# Tuning an antibody against RBM26

An arginine in a loop of human RNA-binding protein 26 (RBM26) was the landmark of this site. Four residues of the starting antibody's heavy chain (HC) met it, while the light chain (LC) gathered around the phenylalanine next door.

Target sequence: TKLELRKVPPELNNISKLNEHFSRFGTLVNLQVAYNGDPEGALIQFATYEEAKKAISSTEAVLNNRFIKVYWHRE

Starting antibody variable domains: VH: QVQLQESGAGLVKPSETLSLTCGVAGGSFSNYYWSWIRQPPGKGLEWIGEIYHSGSTEYNPSLKSRVTISVDTSKSQFSLKLSSVTAADTAVYYCARSPNYSYTDHGWFDYWGQGTLVTVSS VL: DIQMTQSPSILSASVGDRVTITCRASQSIDSWLAWYQQKPGKAPTLVIYDASSLESGVPSRFSGTESGTEFTLTISSLQPDDFATYYCQQYARYPLTFGQGTKLEIK

This is the structural model for those sequences.
Amino acid sequence: TKLELRKVPPELNNISKLNEHFSRFGTLVNLQVAYNGDPEGALIQFATYEEAKKAISSTEAVLNNRFIKVYWHRE
Amino acid sequence: QVQLQESGAGLVKPSETLSLTCGVAGGSFSNYYWSWIRQPPGKGLEWIGEIYHSGSTEYNPSLKSRVTISVDTSKSQFSLKLSSVTAADTAVYYCARSPNYSYTDHGWFDYWGQGTLVTVSS
Amino acid sequence: DIQMTQSPSILSASVGDRVTITCRASQSIDSWLAWYQQKPGKAPTLVIYDASSLESGVPSRFSGTESGTEFTLTISSLQPDDFATYYCQQYARYPLTFGQGTKLEIK
Repeated sequence: TKLELRKVPPELNNISKLNEHFSRFGTLVNLQVAYNGDPEGALIQFATYEEAKKAISSTEAVLNNRFIKVYWHRE
Repeated sequence: QVQLQESGAGLVKPSETLSLTCGVAGGSFSNYYWSWIRQPPGKGLEWIGEIYHSGSTEYNPSLKSRVTISVDTSKSQFSLKLSSVTAADTAVYYCARSPNYSYTDHGWFDYWGQGTLVTVSS
Repeated sequence: DIQMTQSPSILSASVGDRVTITCRASQSIDSWLAWYQQKPGKAPTLVIYDASSLESGVPSRFSGTESGTEFTLTISSLQPDDFATYYCQQYARYPLTFGQGTKLEIK
């Protein structure tokens, strides 16, 4: 249910901006900026797998920057 | 088979506006990024900017104040306007397609137009 | 901006030679790099994307590798059709940027 973002410009890497984009796909239960000490990283957790899958399957640019990368989070 | 073709005036006077159109044939116009890229004679390539079918744009900061890229999806066309040109804007101008397959599978240019030389001269 | 520096600027080689062209990024770009071939008077054409993936229709003698911020295009046995100028391009961040080019000439 977790997605990891990379290459987020630091000036856009905040809770409000990321919530604006990702809440369109479902209910966010966790949102961490500067994830794992990376100022360009973030963690996005949806309530369900289906919501997370919908988000990563989208080709809509995150924050109008298509070079922000979205991955499945692995633990 | 996707084909891109640039068109527009090949001679533009200093201080005027350079205007080009790229026609896209043989493929989907939607779900791709459409770019303008230029190459001064004998020199390298410079990305000018891009547009998505939604109309969303991004421009090279070096040119942003003078560039407008627009799209007409009903005609499968996108265009470039570059204002206040000088001799430094003389170049071959290319249009190009960039895939948008996923958040990690995009960003290269798989199809290019043949290019059109635009000369800025009095 | 991410600067892409190619070396050498000009490479002279003979048919049958193995040649390598290097592109160095000014900061990390992961694998987000493409290589293009351009012949005089023609548009560039895609050779390699994602640092090492061969574009459809490109001969298997072309290959790409990466190590850190250094990227290499290799032609294993040079053919007459391969004499051209080669450019790398990064797509990790805006603005998209190209290397200055490497002209591959007949010796």

All structures and binding outcomes here were computed, not measured. Numbering runs sequentially along each chain shown, and residues without an HC or LC label belong to the target.

Trial 1. With tyrosine in place of LC Trp32, predicted affinity roughly matched the starting design, which stayed the running best. Both rings lay against Lys69, suggesting that either could support the lysine's hydrocarbon stem. Elsewhere, HC Ser102 and HC Asp105 gained contacts while HC Tyr103 lost some.

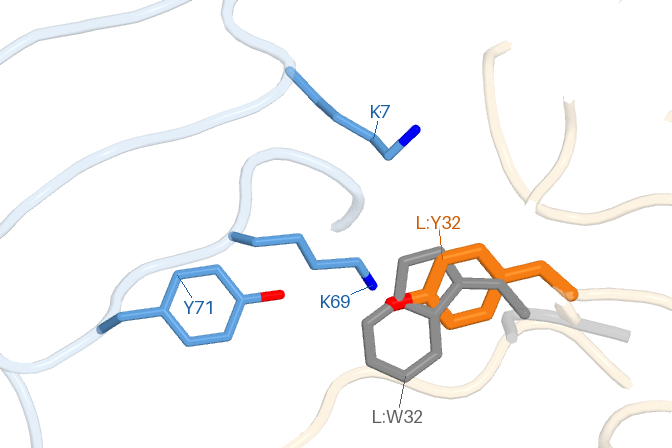
Tyrosine (orange) in place of LC Trp32 (gray), with target Lys7, Lys69 and Tyr71 in blue. Throughout, dashed lines are the polar contacts of just the one model drawn; the discussion ignores those that don't recur across predictions.

Trial 2. Introducing phenylalanine in place of LC Leu96 sharply decreased predicted affinity, and the change was dropped. Leucine had nestled against Phe67, whereas the variant could not be positioned reliably. Crowding by the larger ring was plausible, but no dependable contacts were available to confirm it.

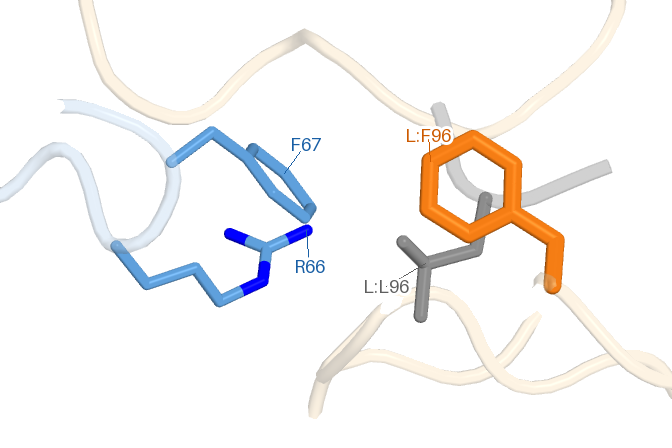
Phenylalanine in place of LC Leu96, with target Arg66 and Phe67.

Trial 3. For valine in place of HC His106, the computed verdict was neutral, so histidine stayed. Histidine had touched Arg66 and Phe67 and hydrogen-bonded to the Arg66 backbone. Valine kept only the Phe67 contact, suggesting that histidine's other interactions brought little net benefit.

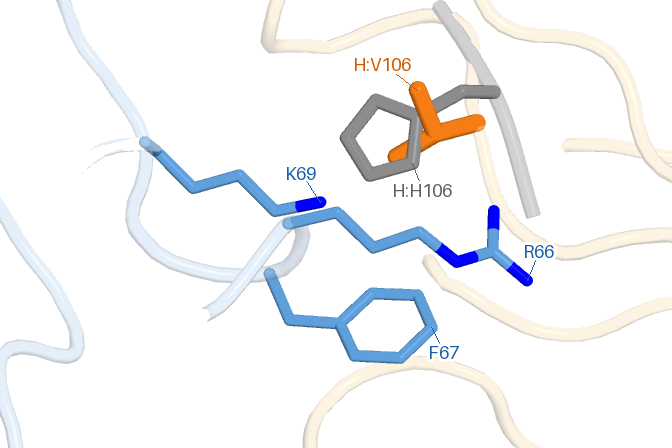
Valine in place of HC His106, with target Arg66, Phe67 and Lys69.

Trial 4. With threonine in place of HC His106, the modelled interface became much stronger, giving a new running best. Threonine still met Phe67 and traded the bond to Arg66's backbone for one to its side chain. The HC Tyr103 backbone also gained a hydrogen bond to Lys69. Threonine is close to valine in size and shape, so its hydroxyl probably made the difference.

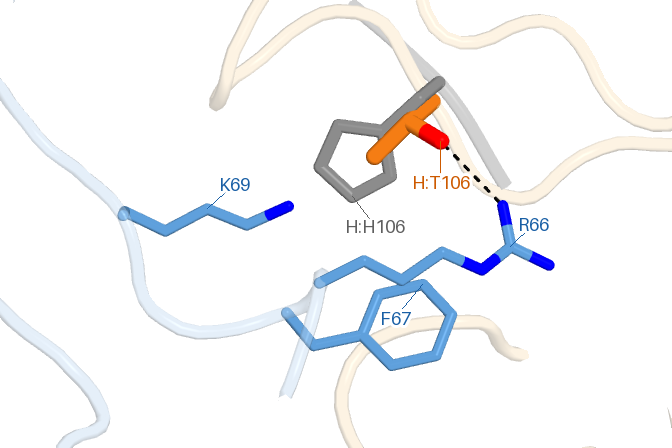
Threonine in place of HC His106, with target Arg66, Phe67 and Lys69.

Trial 5. The variant with glutamine in place of HC Glu58 was about level with the running best in predicted affinity and was not kept. Glutamate had no consistent partner. Glutamine hydrogen-bonded to the Asn64 backbone, and the HC Thr57 backbone also bonded to Asn64, but these additions brought no evident gain.

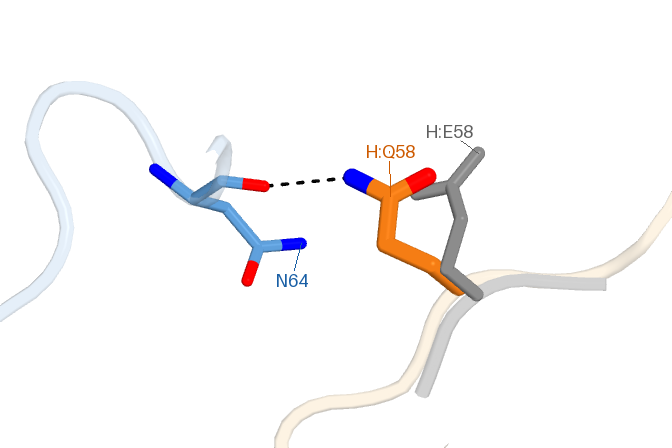
Glutamine in place of HC Glu58, with target Asn64.

Trial 6. Putting glutamine in place of HC Tyr33 greatly decreased predicted affinity, so tyrosine remained. Both side chains rested on Arg66, and the variant even added hydrogen bonds elsewhere, to Thr59 and Asn64. The contacts alone did not explain the loss, though an aromatic face may suit arginine's flat, charged tip better than an amide does.

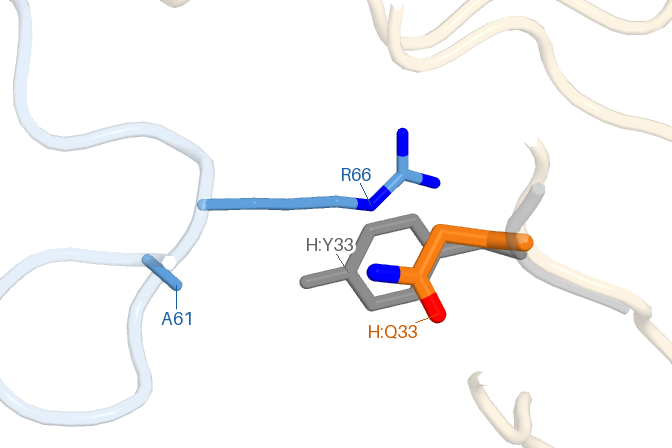
Glutamine in place of HC Tyr33, with target Ala61 and Arg66.

Trial 7. For tyrosine in place of HC Glu58, the predicted verdict was neutral, and the running best stood. The ring only grazed Asn64, so one largely unengaged side chain had replaced another.

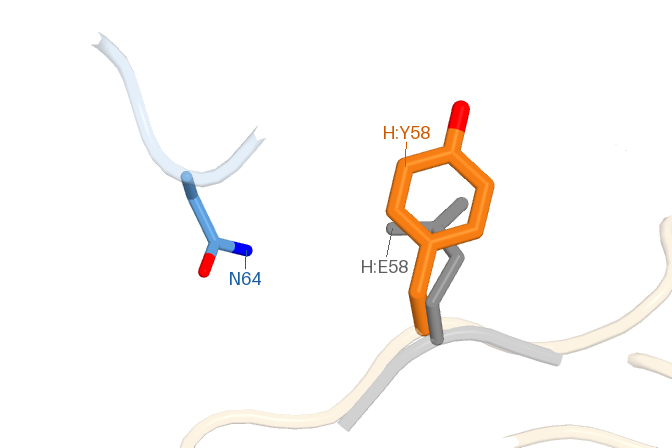
Tyrosine in place of HC Glu58, with target Asn64.

Trial 8. With asparagine in place of HC Glu58, the modelled interface became slightly stronger, and the change was carried forward. Unlike glutamate, asparagine hydrogen-bonded to the Asn64 backbone, and the HC Thr57 backbone engaged Asn64 too. Glutamine had made the same bonds, so the small edge may have come from the shorter, less flexible side chain.

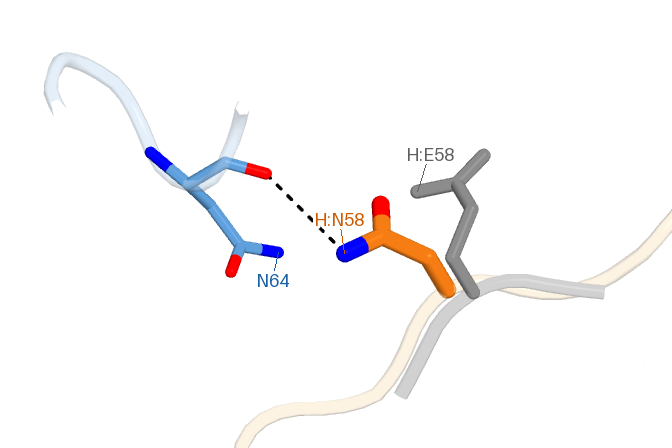
Asparagine in place of HC Glu58, with target Asn64.

Trial 9. With leucine in place of HC Asn100 and arginine in place of HC Tyr103, predicted affinity fell far below the running best, and neither was kept. Leucine lost asparagine's hydrogen bond to the Thr59 backbone. Tyrosine had spread across Ile56, Ser58, Glu60, Val62 and Val70; arginine packed against only Val70, although it bonded to the backbones of Ala55, Ser58 and Glu60. HC Ser98 and HC Thr106 also lost side-chain bonds to Arg66. Reduced packing was a plausible cost, but neither change could be blamed alone.

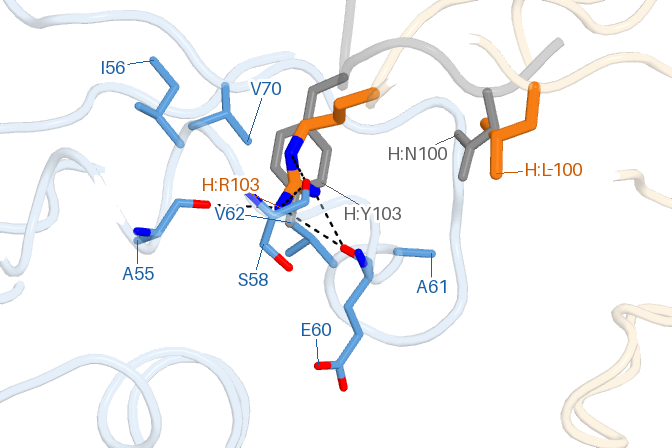
Leucine in place of HC Asn100 and arginine in place of HC Tyr103, with target Ala55, Ile56, Ser58, Glu60, Val62 and Val70.

Trial 10. Introducing serine in place of HC Thr57 and tyrosine in place of HC Asn100 decreased predicted affinity steeply, and both were discarded. Serine preserved the backbone bond to Asn64. Tyrosine exchanged the Thr59 hydrogen bond for contact with Ala61 and Arg66, while HC Tyr103 lost its hold on Ser58 and Glu60. That disturbance may have outweighed new contacts elsewhere with Thr59, though the changes were not tested separately.

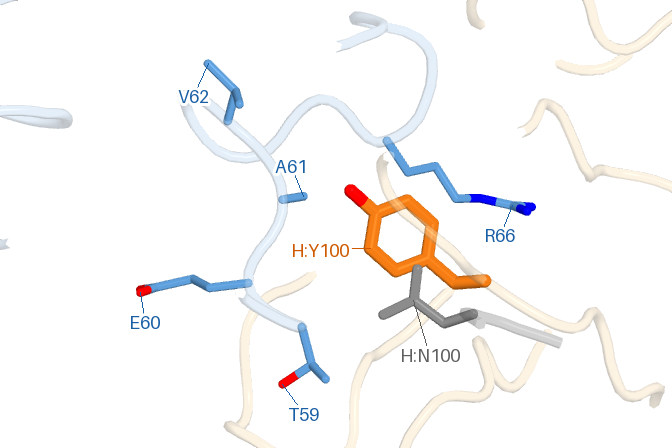
Tyrosine in place of HC Asn100, with target Thr59, Glu60, Ala61 and Arg66.

Trial 11. For tyrosine in place of both HC Thr104 and LC Trp32, the computed verdict was strongly unfavorable, and the pair was set aside. Threonine had leaned on Tyr71, but its replacement found no stable partner, and HC Asn100 and HC Tyr103 lost contacts too. LC Tyr32 still met Lys69. Because the LC change had been neutral alone, albeit in the starting design, the HC change was the likelier cause.

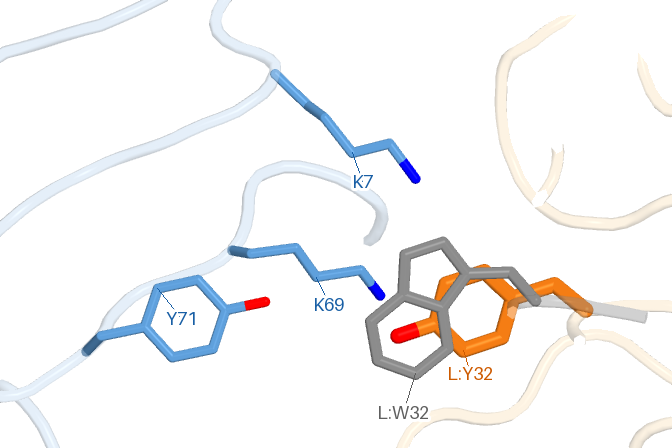
Tyrosine in place of LC Trp32, with target Lys7, Lys69 and Tyr71.

Trial 12. With phenylalanine in place of HC Asn100 and aspartate in place of LC Ala92, the modelled interface became stronger, and both entered the running best. Phenylalanine gave up the Thr59 backbone bond but covered Thr59, Glu60, Ala61 and Arg66, while HC Tyr52 bonded to that backbone instead. Unlike in trial 10, HC Tyr103 held on to Glu60. Alanine had merely brushed Phe67, whereas aspartate formed a salt bridge with Lys7. Broader packing, charge pairing or both could have helped.

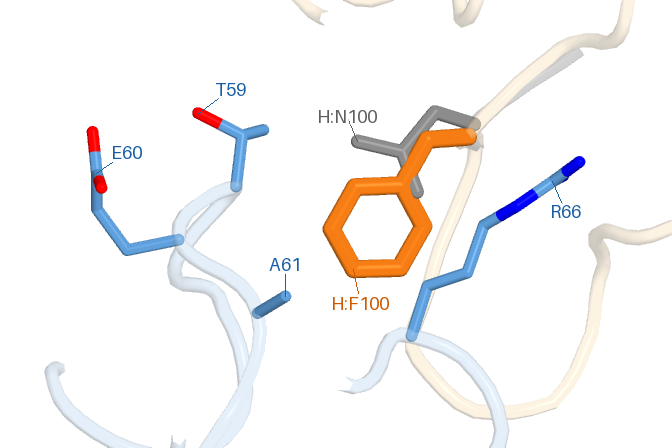
Phenylalanine in place of HC Asn100, with target Thr59, Glu60, Ala61 and Arg66.

Trial 13. The variant with tyrosine in place of LC Asp30 had lower predicted affinity than the running best and was dropped. A salt bridge with Lys7 gave way to a glancing contact. LC Asp92 also stopped packing against Lys7, and LC Arg93 lost its salt bridge with Glu40, suggesting that LC Asp30 helped organize this charged patch.

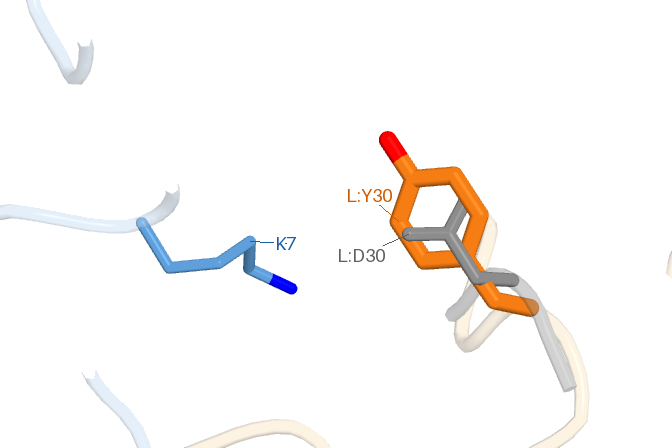
Tyrosine in place of LC Asp30, with target Lys7.

Trial 14. Introducing leucine in place of HC Phe100 decreased predicted affinity, so phenylalanine stayed. Leucine reached Thr59 but not Glu60, Ala61 or Arg66, and HC Asn31 and HC Tyr52 lost contacts with Thr59. This single change suggested that the broad, flat ring offered more than hydrophobicity alone.

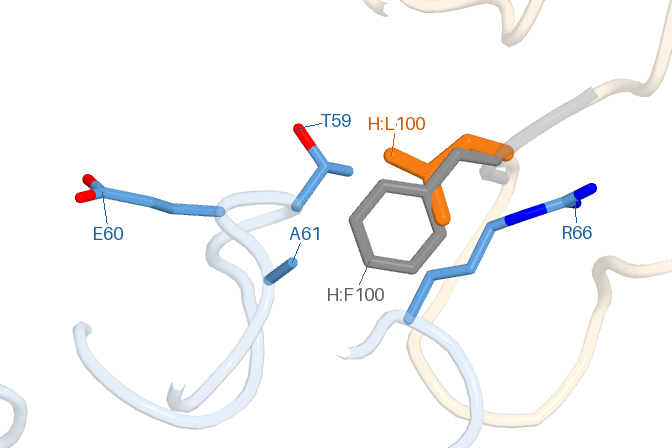
Leucine in place of HC Phe100, with target Thr59, Glu60, Ala61 and Arg66.

The best design overall came from trial 12. It carried HC Asn58, HC Phe100, HC Thr106 and LC Asp92, and was predicted to bind far better than the start.

Final sequences: VH: QVQLQESGAGLVKPSETLSLTCGVAGGSFSNYYWSWIRQPPGKGLEWIGEIYHSGSTNYNPSLKSRVTISVDTSKSQFSLKLSSVTAADTAVYYCARSPFYSYTDTGWFDYWGQGTLVTVSS VL: DIQMTQSPSILSASVGDRVTITCRASQSIDSWLAWYQQKPGKAPTLVIYDASSLESGVPSRFSGTESGTEFTLTISSLQPDDFATYYCQQYDRYPLTFGQGTKLEIK

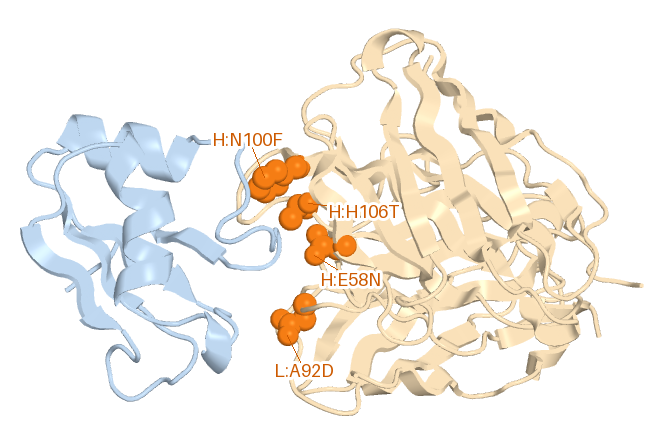
The final complex, with the target pale blue, the antibody pale orange and the changed side chains as orange spheres.

What did this target want from a binder? Around Arg66, the predictions favored an aromatic ring at HC 33 and a small hydroxyl-bearing side chain at HC 106, alongside the untested HC Glu50 salt bridge and HC Ser98 hydrogen bond. At Phe67, they favored leucine at LC 96, in the company of LC Tyr91 and LC Tyr94. The surface around Thr59 through Val62 was best served by phenylalanine at HC 100 and tyrosine at HC 103. Lys7 suited an acid at LC 30 and possibly another at LC 92, while asparagine at HC 58 added a little at Asn64.

The predictions argued against phenylalanine at LC 96, glutamine at HC 33, leucine at HC 100 and tyrosine at LC 30. Arginine at HC 103 and tyrosine at HC 100 or HC 104 were also suspect, though tested only in pairs. Extra hydrogen bonds were not enough to ensure better predicted binding, especially when aromatic packing was lost along the way.